# Substitutions in a nanobody against a J domain-containing protein

The starting design is a nanobody that sits against helices and loops of a J domain-containing protein from Gammaproteobacteria, possibly a single domain of it. Every structure and binding outcome here comes from computation, not from experiment.

Target sequence: MKISEISSLDDIQEYKKASNLRDDIQKLIFPLKTEASSDEELLSIVEFLKVKWLGFKEGPFVSRQAEFIYYLSQLEGKQRNRAIGITDEHYEDTTIARKWYKEVSQLVHPDKGGDATAFNVLRKLYEVMVDVKEDEDE

Starting nanobody: QVQLQESGGGLVQPGGSLRLSCAASGTISKLGAMGWYRQAPGKERELVASIKRSDRTKYAESVEGRFTISRDNVKNTLYLQMNSLKPEDTAMYYCRDFVYDSWGQGTQVTVSS

The predicted pose of the binder on its target:
Amino acid sequence: MKISEISSLDDIQEYKKASNLRDDIQKLIFPLKTEASSDEELLSIVEFLKVKWLGFKEGPFVSRQAEFIYYLSQLEGKQRNRAIGITDEHYEDTTIARKWYKEVSQLVHPDKGGDATAFNVLRKLYEVMVDVKEDEDE
Amino acid sequence: QVQLQESGGGLVQPGGSLRLSCAASGTISKLGAMGWYRQAPGKERELVASIKRSDRTKYAESVEGRFTISRDNVKNTLYLQMNSLKPEDTAMYYCRDFVYDSWGQGTQVTVSS
Repeated sequence: MKISEISSLDDIQEYKKASNLRDDIQKLIFPLKTEASSDEELLSIVEFLKVKWLGFKEGPFVSRQAEFIYYLSQLEGKQRNRAIGITDEHYEDTTIARKWYKEVSQLVHPDKGGDATAFNVLRKLYEVMVDVKEDEDE
Repeated sequence: QVQLQESGGGLVQPGGSLRLSCAASGTISKLGAMGWYRQAPGKERELVASIKRSDRTKYAESVEGRFTISRDNVKNTLYLQMNSLKPEDTAMYYCRDFVYDSWGQGTQVTVSS
């Protein structure tokens, strides 16, 4: 069983039959460290890694932050929109658009170690989704 | 892939009207969120009007009340009705599909006496 296949506490118990989940996570996230020890804490980390951490997706980028900065600053068109997860629902449901915007902002906002150009592109995409113009210098 | 083709531009006097069309083709069963942009010489491209799959619309302040965006989902065509045209509306007009981030080639609108 791969770490990427874990989605429940039962999956953690199955994984533990053959491997040490905490140690395998620790190797994956090096040089970062985790204090997680319970199965619930480990499941939460695995769910976070499945969404946020490049080690669950093969790619040429050193981090998910670097990946999204590249997508927003260097790509455009259908490839860019697919890569950053835009769907029709983003233009119809402001709850979906707002959740997505907050998530991607954590990766590309200059205050989070991101890039101003990438963040400006993200903001302009979001403004079309929610029909509101946001201040450019937030 | 979605391909977009604009038409309906031309030369018109101030106060006149034009209707732009944007025919969408390719693997489309239904139009999603789309918009019209324009680019005047020496300026950045700007969003003029947008329409969502739900038909909710939005307009730039400079055109509100004069322009109307609409679409025909049977013909897969987006429209921009432009009334009370002014010289400052002179620009190349583009349609865009937001999800595919596809652009047409543009159609020129010139408002001049």

Numbering is sequential along each chain and follows no antibody scheme. The nanobody's CDR2 loop faces acidic target residues: Lys52, Arg56 and Lys58 meet target Asp131, Arg53 pairs with target Asp88, and Ser54 hydrogen-bonds to target Glu92. CDR3 makes backbone hydrogen bonds to target Lys78 and Asn81, and its Asp101 pairs with target Arg80. Binder Ala33, Phe98 and Val99 rest against target Tyr91.

Each mutant is made from the incumbent, the best design so far, and compared with it. All substitutions are in the binder.

## Arg56Lys and Phe98Lys

What does a new lysine in each of CDR2 and CDR3 do?

Result: The modelled interaction gets weaker, and the starting design stays. No reliable pose emerges. Lysine keeps the charge that Arg56 offers target Asp131, so the likelier cost is replacing the ring against target Tyr91 and Val128 with a charged chain.

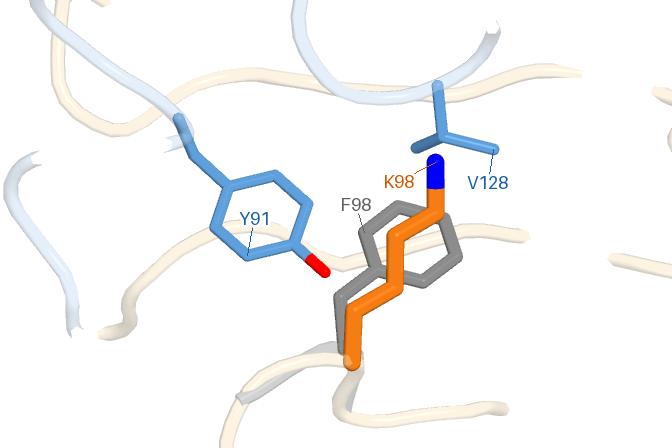
Phe98Lys laid onto the earlier pose, with the old side chain gray, the new one orange, and target Tyr91 and Val128 blue. The close-ups each come from a single predicted structure, whose polar contacts are dashed; the text goes by what most predictions agree on, which may be fewer bonds.

## Lys52Arg, Phe98Tyr and Val99Leu

How do three conservative enlargements fare?

Result: They are predicted to strengthen binding, and this mutant becomes the incumbent. Arg52 keeps the salt bridge to target Asp131 and the bond to the target backbone at Val128, losing the one at Met129. Tyr98 packs as before and adds a backbone hydrogen bond to target Tyr91. Leu99 leaves target Asp88 for Ile86 and Thr87, plausibly better company for a hydrophobic chain.

Elsewhere, binder Arg96 no longer crowds the like charge of target Arg80, and binder Asp101 loses a hydrogen bond to target Gly77. No single substitution can be credited.

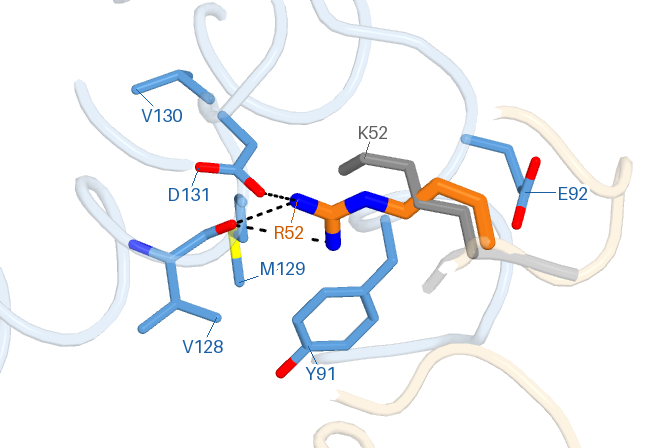
Lys52Arg beside target Val128, Met129 and Asp131.

## Ser50Tyr, Tyr98Glu and Leu99Tyr

What follows from two new tyrosines and an acid?

Result: Predicted binding weakens sharply, with no dependable pose. Glutamate probably suits the nonpolar surfaces of target Tyr91 and Val128 poorly. Tyrosine may also be too large where Ser50 hydrogen-bonds to target Asp131 in the incumbent.

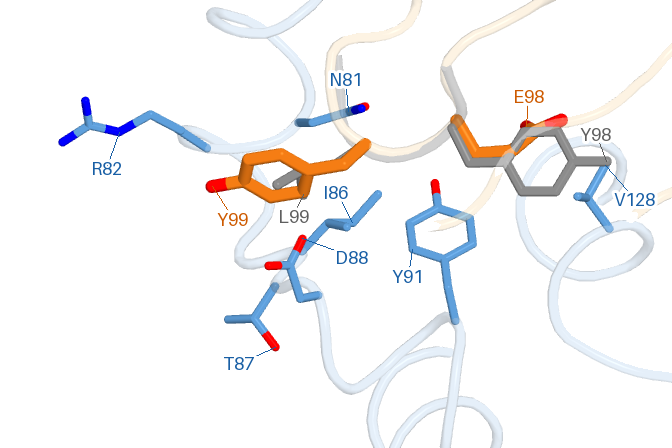
Leu99Tyr and Tyr98Glu near target Ile86, Tyr91 and Val128.

## Arg53Val and Ser54Asp

What happens when CDR2 becomes less positive?

Result: This is expected to hurt greatly. The mutant cannot be placed with confidence, but charge offers an explanation. Valine cannot replace the salt bridge from Arg53 to target Asp88, and Asp54 would bring an acid beside target Glu92.

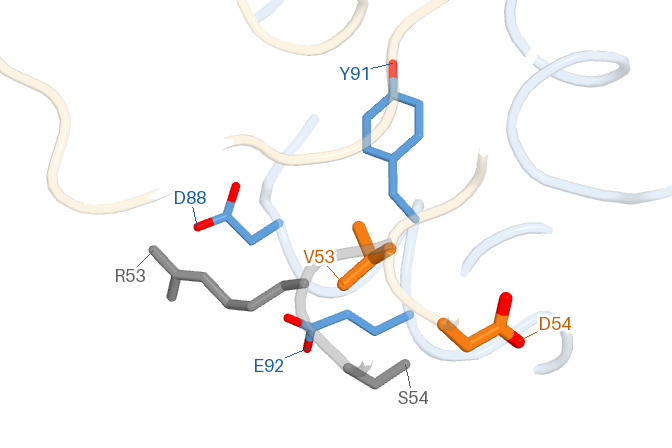
Arg53Val and Ser54Asp with target Asp88, Tyr91 and Glu92.

## Ser54Tyr and Tyr98Val

What if CDR2 gains a ring while CDR3 gives one up?

Result: The modelled interaction gets much weaker, and the pose is uncertain. Tyr54 may not fit where serine bonds to target Glu92, while valine is probably too short to cover target Tyr91 and Val128.

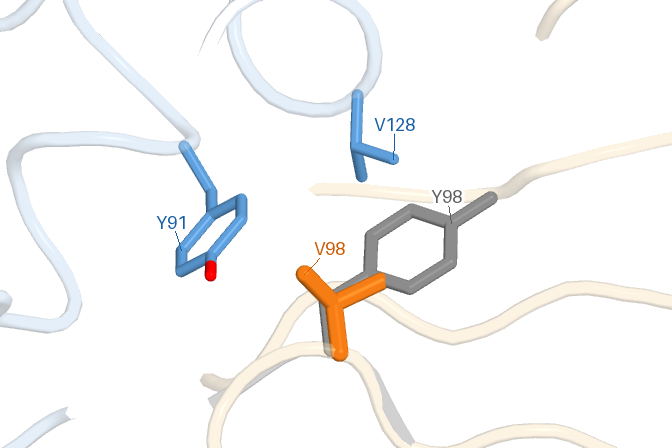
Tyr98Val laid onto the earlier pose beside target Tyr91 and Val128.

## Ser54Leu, Leu99Pro and Tyr100His

How does the design respond to leucine in CDR2, with proline and histidine in CDR3?

Result: The set is predicted to weaken binding substantially. Leu54 loses both the side-chain and backbone bonds to target Glu92. Pro99 retains a backbone bond to target Asn81 but trades target Ile86 and Thr87 for Asp88. His100 preserves the contacts with target Lys78, so the other two substitutions look more responsible.

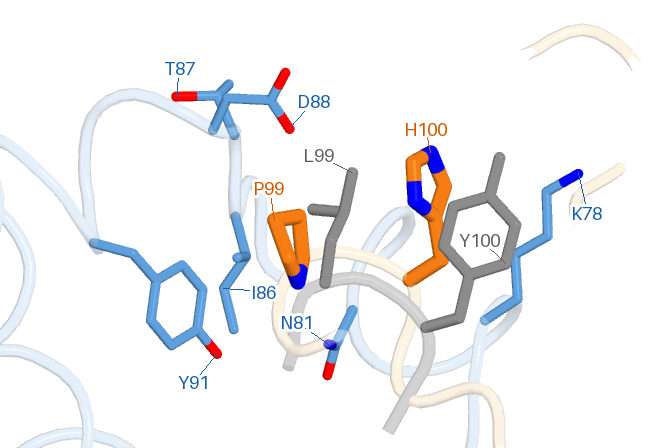
Leu99Pro and Tyr100His near target Lys78, Asn81 and Asp88.

## Arg52Lys and Leu99Ala

What comes of restoring lysine at position 52 and shortening position 99?

Result: A much weaker modelled interaction follows. Lys52 still pairs with target Asp131, but Ala99 packs only against target Asp88, giving up Ile86, Thr87 and Tyr91. Binder Ser54 loses a hydrogen bond to target Glu92, and binder Arg96 again approaches target Arg80. Lost hydrophobic packing is a plausible main cause.

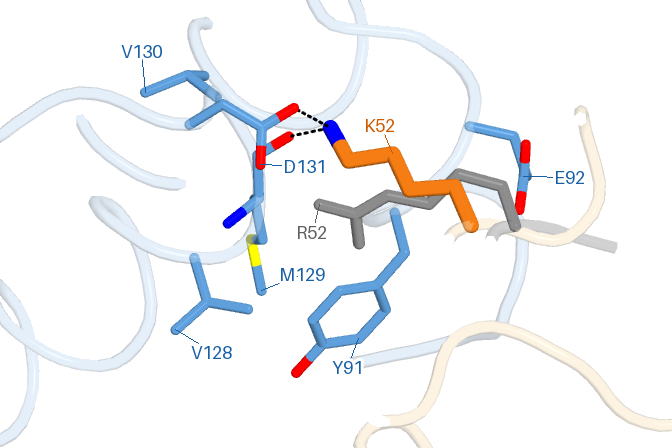
Arg52Lys beside target Val128, Met129 and Asp131.

## Lys30Arg, Ala33Tyr and Leu99Phe

How do larger side chains in CDR1 and CDR3 fare?

Result: They are expected to hurt badly, and no trustworthy pose is found. Lys30 has no lasting target contact to lose. Ala33 and Leu99 both touch target Tyr91 in the incumbent, so two new rings may crowd it.

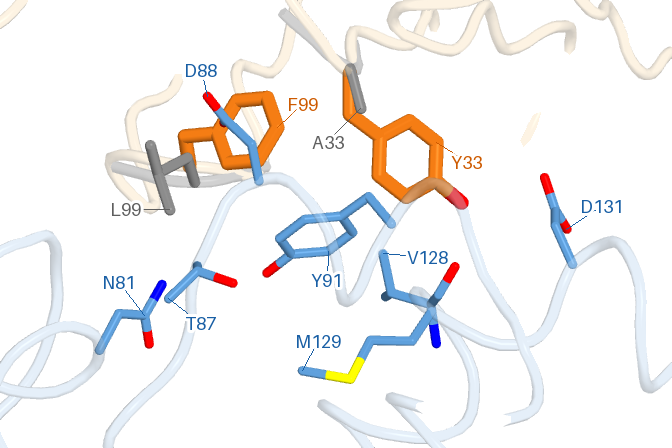
Leu99Phe and Ala33Tyr laid onto the earlier pose near target Thr87, Tyr91 and Val128.

## Arg52Gln, Leu99Tyr and Asp101Glu

What is the effect of a neutral amide, a ring and a longer acid?

Result: Binding is predicted to weaken greatly, with the placement unresolved. Glutamine cannot form the salt bridge to target Asp131, and tyrosine may overfill the leucine site by target Ile86. Glu101 keeps the charge that suits target Arg80, though with a different reach.

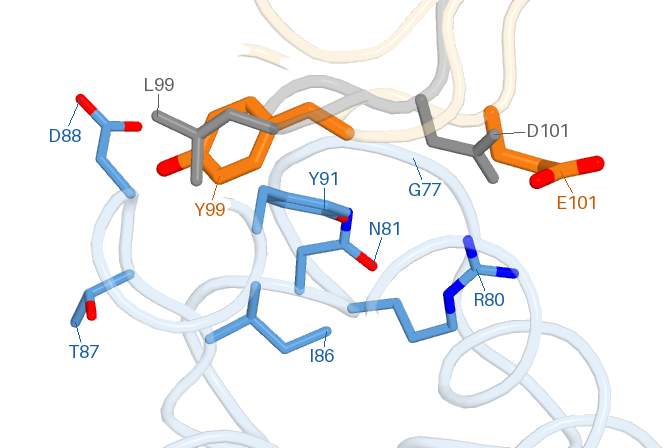
Leu99Tyr and Asp101Glu with target Gly77, Arg80, Ile86 and Tyr91.

## Lys58Ile, Tyr98Trp and Leu99Gln

What if CDR2 takes an isoleucine while CDR3 takes a larger ring and an amide?

Result: The modelled interaction becomes far weaker. Without a reliable pose, all three remain suspects. Isoleucine cannot make lysine's hydrogen bond to the backbone of target Asp131, tryptophan may be oversized beside target Tyr91, and glutamine puts a polar group where leucine packs.

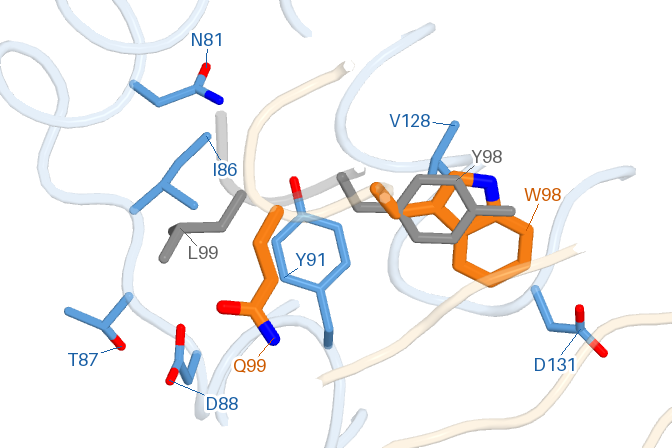
Tyr98Trp and Leu99Gln near target Ile86, Tyr91 and Val128.

## Ile28Ser and Tyr100Asp

What do smaller, more polar residues in CDR1 and CDR3 do?

Result: The modelled interaction gets stronger, and both substitutions enter the incumbent. Position 28 has no persistent target contact before or after. Asp100 keeps the backbone hydrogen bond and packing with target Lys78, while binder Arg53 gains packing against target Asp88. An acid near that lysine may be favorable, but no salt bridge between them appears, and the contacts do not clearly explain the gain.

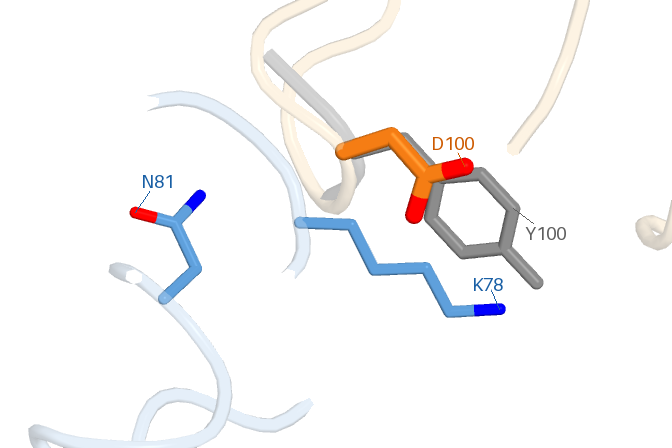
Tyr100Asp beside target Lys78 and Asn81.

## Ser54Arg, Tyr98Phe and Asp101Gly

What happens when CDR2 gains a positive charge and CDR3 sheds a hydroxyl and an acid?

Result: The combination is expected to hurt severely. Arg54 forms a salt bridge with target Glu89 but gives up the hydrogen bonds to target Glu92. Gly101 loses the salt bridge to target Arg80, which now has binder Arg96 close by. Phe98 keeps tyrosine's contacts, which points toward the other two positions.

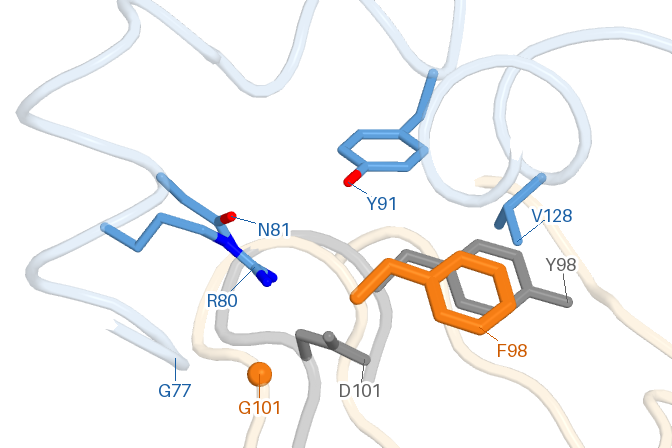
Tyr98Phe and Asp101Gly with target Gly77, Arg80, Tyr91 and Val128.

## Thr27Ile, Tyr98Val and Leu99Phe

What if the CDR3 ring moves along one position, with an isoleucine added to CDR1?

Result: Predicted binding falls steeply, and the pose is unsettled. Thr27 makes no regular target contact. Valine probably leaves target Tyr91 and Val128 poorly covered, and phenylalanine may not fit against target Ile86 and Thr87.

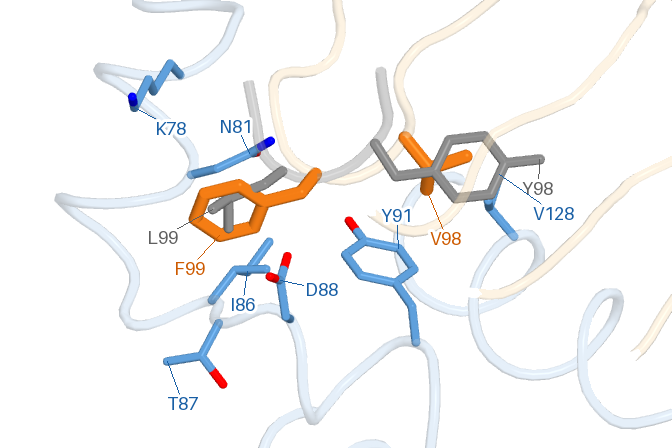
Leu99Phe and Tyr98Val near target Ile86, Thr87, Tyr91 and Val128.

## Arg52Phe and Lys58Arg

How does CDR2 respond to one aromatic replacement and one that keeps its charge?

Result: The pair is predicted to weaken binding. Phe52 rests against target Tyr91 but loses the salt bridge to target Asp131 and the bond to target Val128. Arg58 touches Asp131 without bonding to its backbone, and binder Ser50 and Arg56 lose their bonds to that aspartate too. The new packing apparently cannot make up for this polar network.

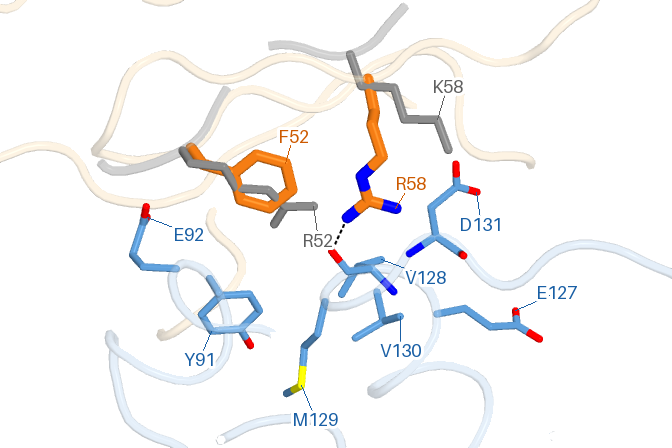
Arg52Phe and Lys58Arg beside target Tyr91, Val128 and Asp131.

## Ala33Phe and Arg53Asn

What do a ring in CDR1 and an amide in CDR2 bring?

Result: The modelled interaction gets much weaker. Phe33 reaches target Val128 as well as Tyr91. Asn53 hydrogen-bonds to target Glu92 but lacks the incumbent's salt bridges to target Asp88 and Glu89, and binder Ser54 loses its bonds to Glu92. These losses probably outweigh the added packing.

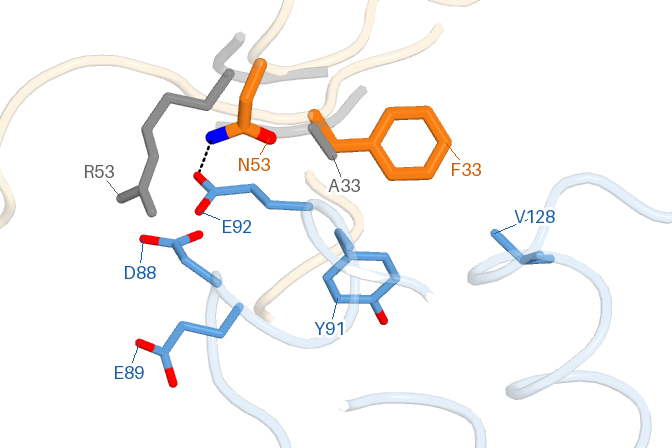
Arg53Asn and Ala33Phe with target Asp88, Glu89, Tyr91 and Glu92.

## Arg96Ile and Asp101Phe

What happens when two charged CDR3 residues become hydrophobic?

Result: This is expected to hurt a great deal. Arg96 only grazes target Val128, and isoleucine finds no stable partner. Phe101 lies against target Gly77 and Leu125 but forfeits the salt bridge to target Arg80, the likeliest cost. Binder Ser50 also loses its bond to target Asp131, and binder Arg53 its packing against target Asp88.

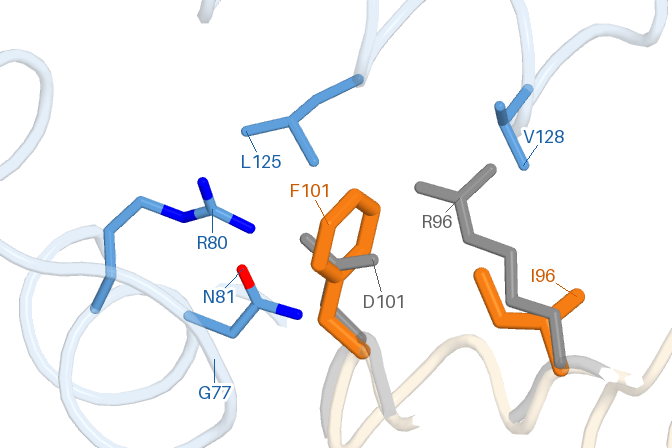
Asp101Phe and Arg96Ile near target Gly77, Arg80, Leu125 and Val128.

## Tyr98Thr, Leu99Ile and Asp101Arg

How does CDR3 fare with two beta-branched residues and a charge reversal?

Result: The mutant is predicted to bind far more weakly and has no convincing pose. Arg101 would face the like charge of target Arg80, and threonine offers little surface to target Tyr91 and Val128. The milder isoleucine substitution cannot be judged separately.

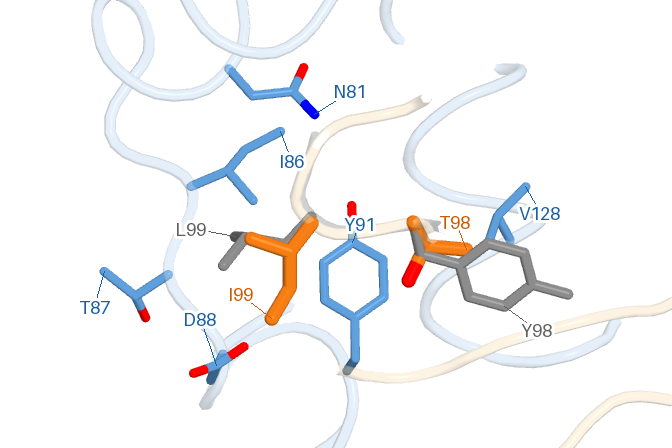
Leu99Ile and Tyr98Thr laid onto the earlier pose by target Ile86, Tyr91 and Val128.

## Gly32Leu, Leu99Pro and Asp100Tyr

What follows from leucine in CDR1, with proline and a restored tyrosine in CDR3?

Result: The modelled interaction weakens markedly, leaving the placement in doubt. Proline probably sacrifices the packing against target Ile86 and Thr87, as it does in the earlier proline mutant, and Tyr100 removes the acid near target Lys78. Gly32 has no sustained target contact, though replacing it could reshape CDR1.

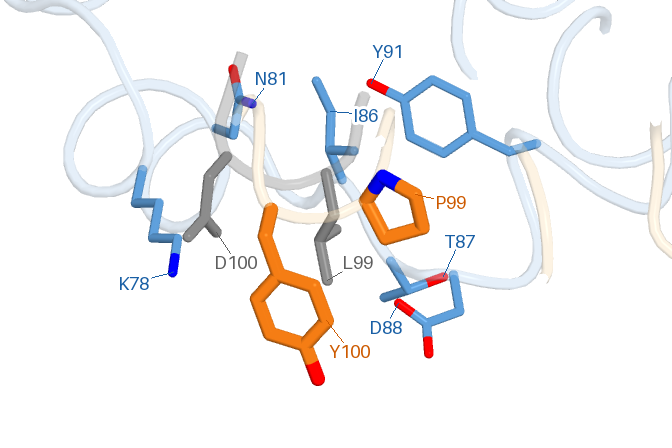
Leu99Pro and Asp100Tyr with target Lys78, Asn81, Ile86 and Thr87.

## The final design: Ile28Ser, Lys52Arg, Phe98Tyr, Val99Leu and Tyr100Asp

The best design carries these five substitutions. It is predicted to bind far more strongly than the start, and its interface is modelled with confidence.

Final sequence: QVQLQESGGGLVQPGGSLRLSCAASGTSSKLGAMGWYRQAPGKERELVASIRRSDRTKYAESVEGRFTISRDNVKNTLYLQMNSLKPEDTAMYYCRDYLDDSWGQGTQVTVSS

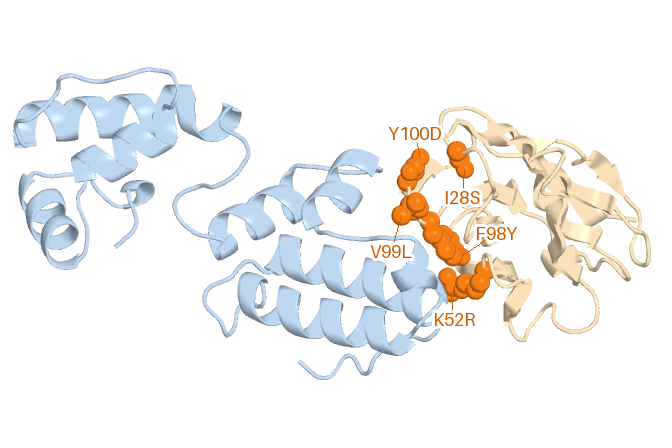
The whole final complex, with the target pale blue, the binder pale orange and the side chains that differ from the start as orange spheres.

## What this target wants from a binder

Every mutant combines substitutions, so preferences at single positions are inferences.

In CDR2, the predictions favor positive charges and hydrogen-bond donors facing the target's acids. Binder Arg52, supported by Ser50, Arg56 and Lys58, holds target Asp131. Binder Arg53 pairs with target Asp88 and Glu89, and a small serine at position 54 suits target Glu92.

In CDR3, they favor backbone bonds to target Lys78 and Asn81, with tyrosine or perhaps phenylalanine at position 98 against target Tyr91 and Val128. Leucine at 99 reaches target Ile86 and Thr87, and aspartate at 101 pairs with target Arg80. Position 100 needs no ring and accepts aspartate.

The predictions argue against neutralizing binder positions 52, 53 or 101, enlarging 54, removing the ring at 98, or making 99 small, polar or aromatic. Rings at position 33 appear only in mutants with much weaker predicted binding. Extra hydrophobic contact is not expected to pay when it comes at the price of a salt bridge.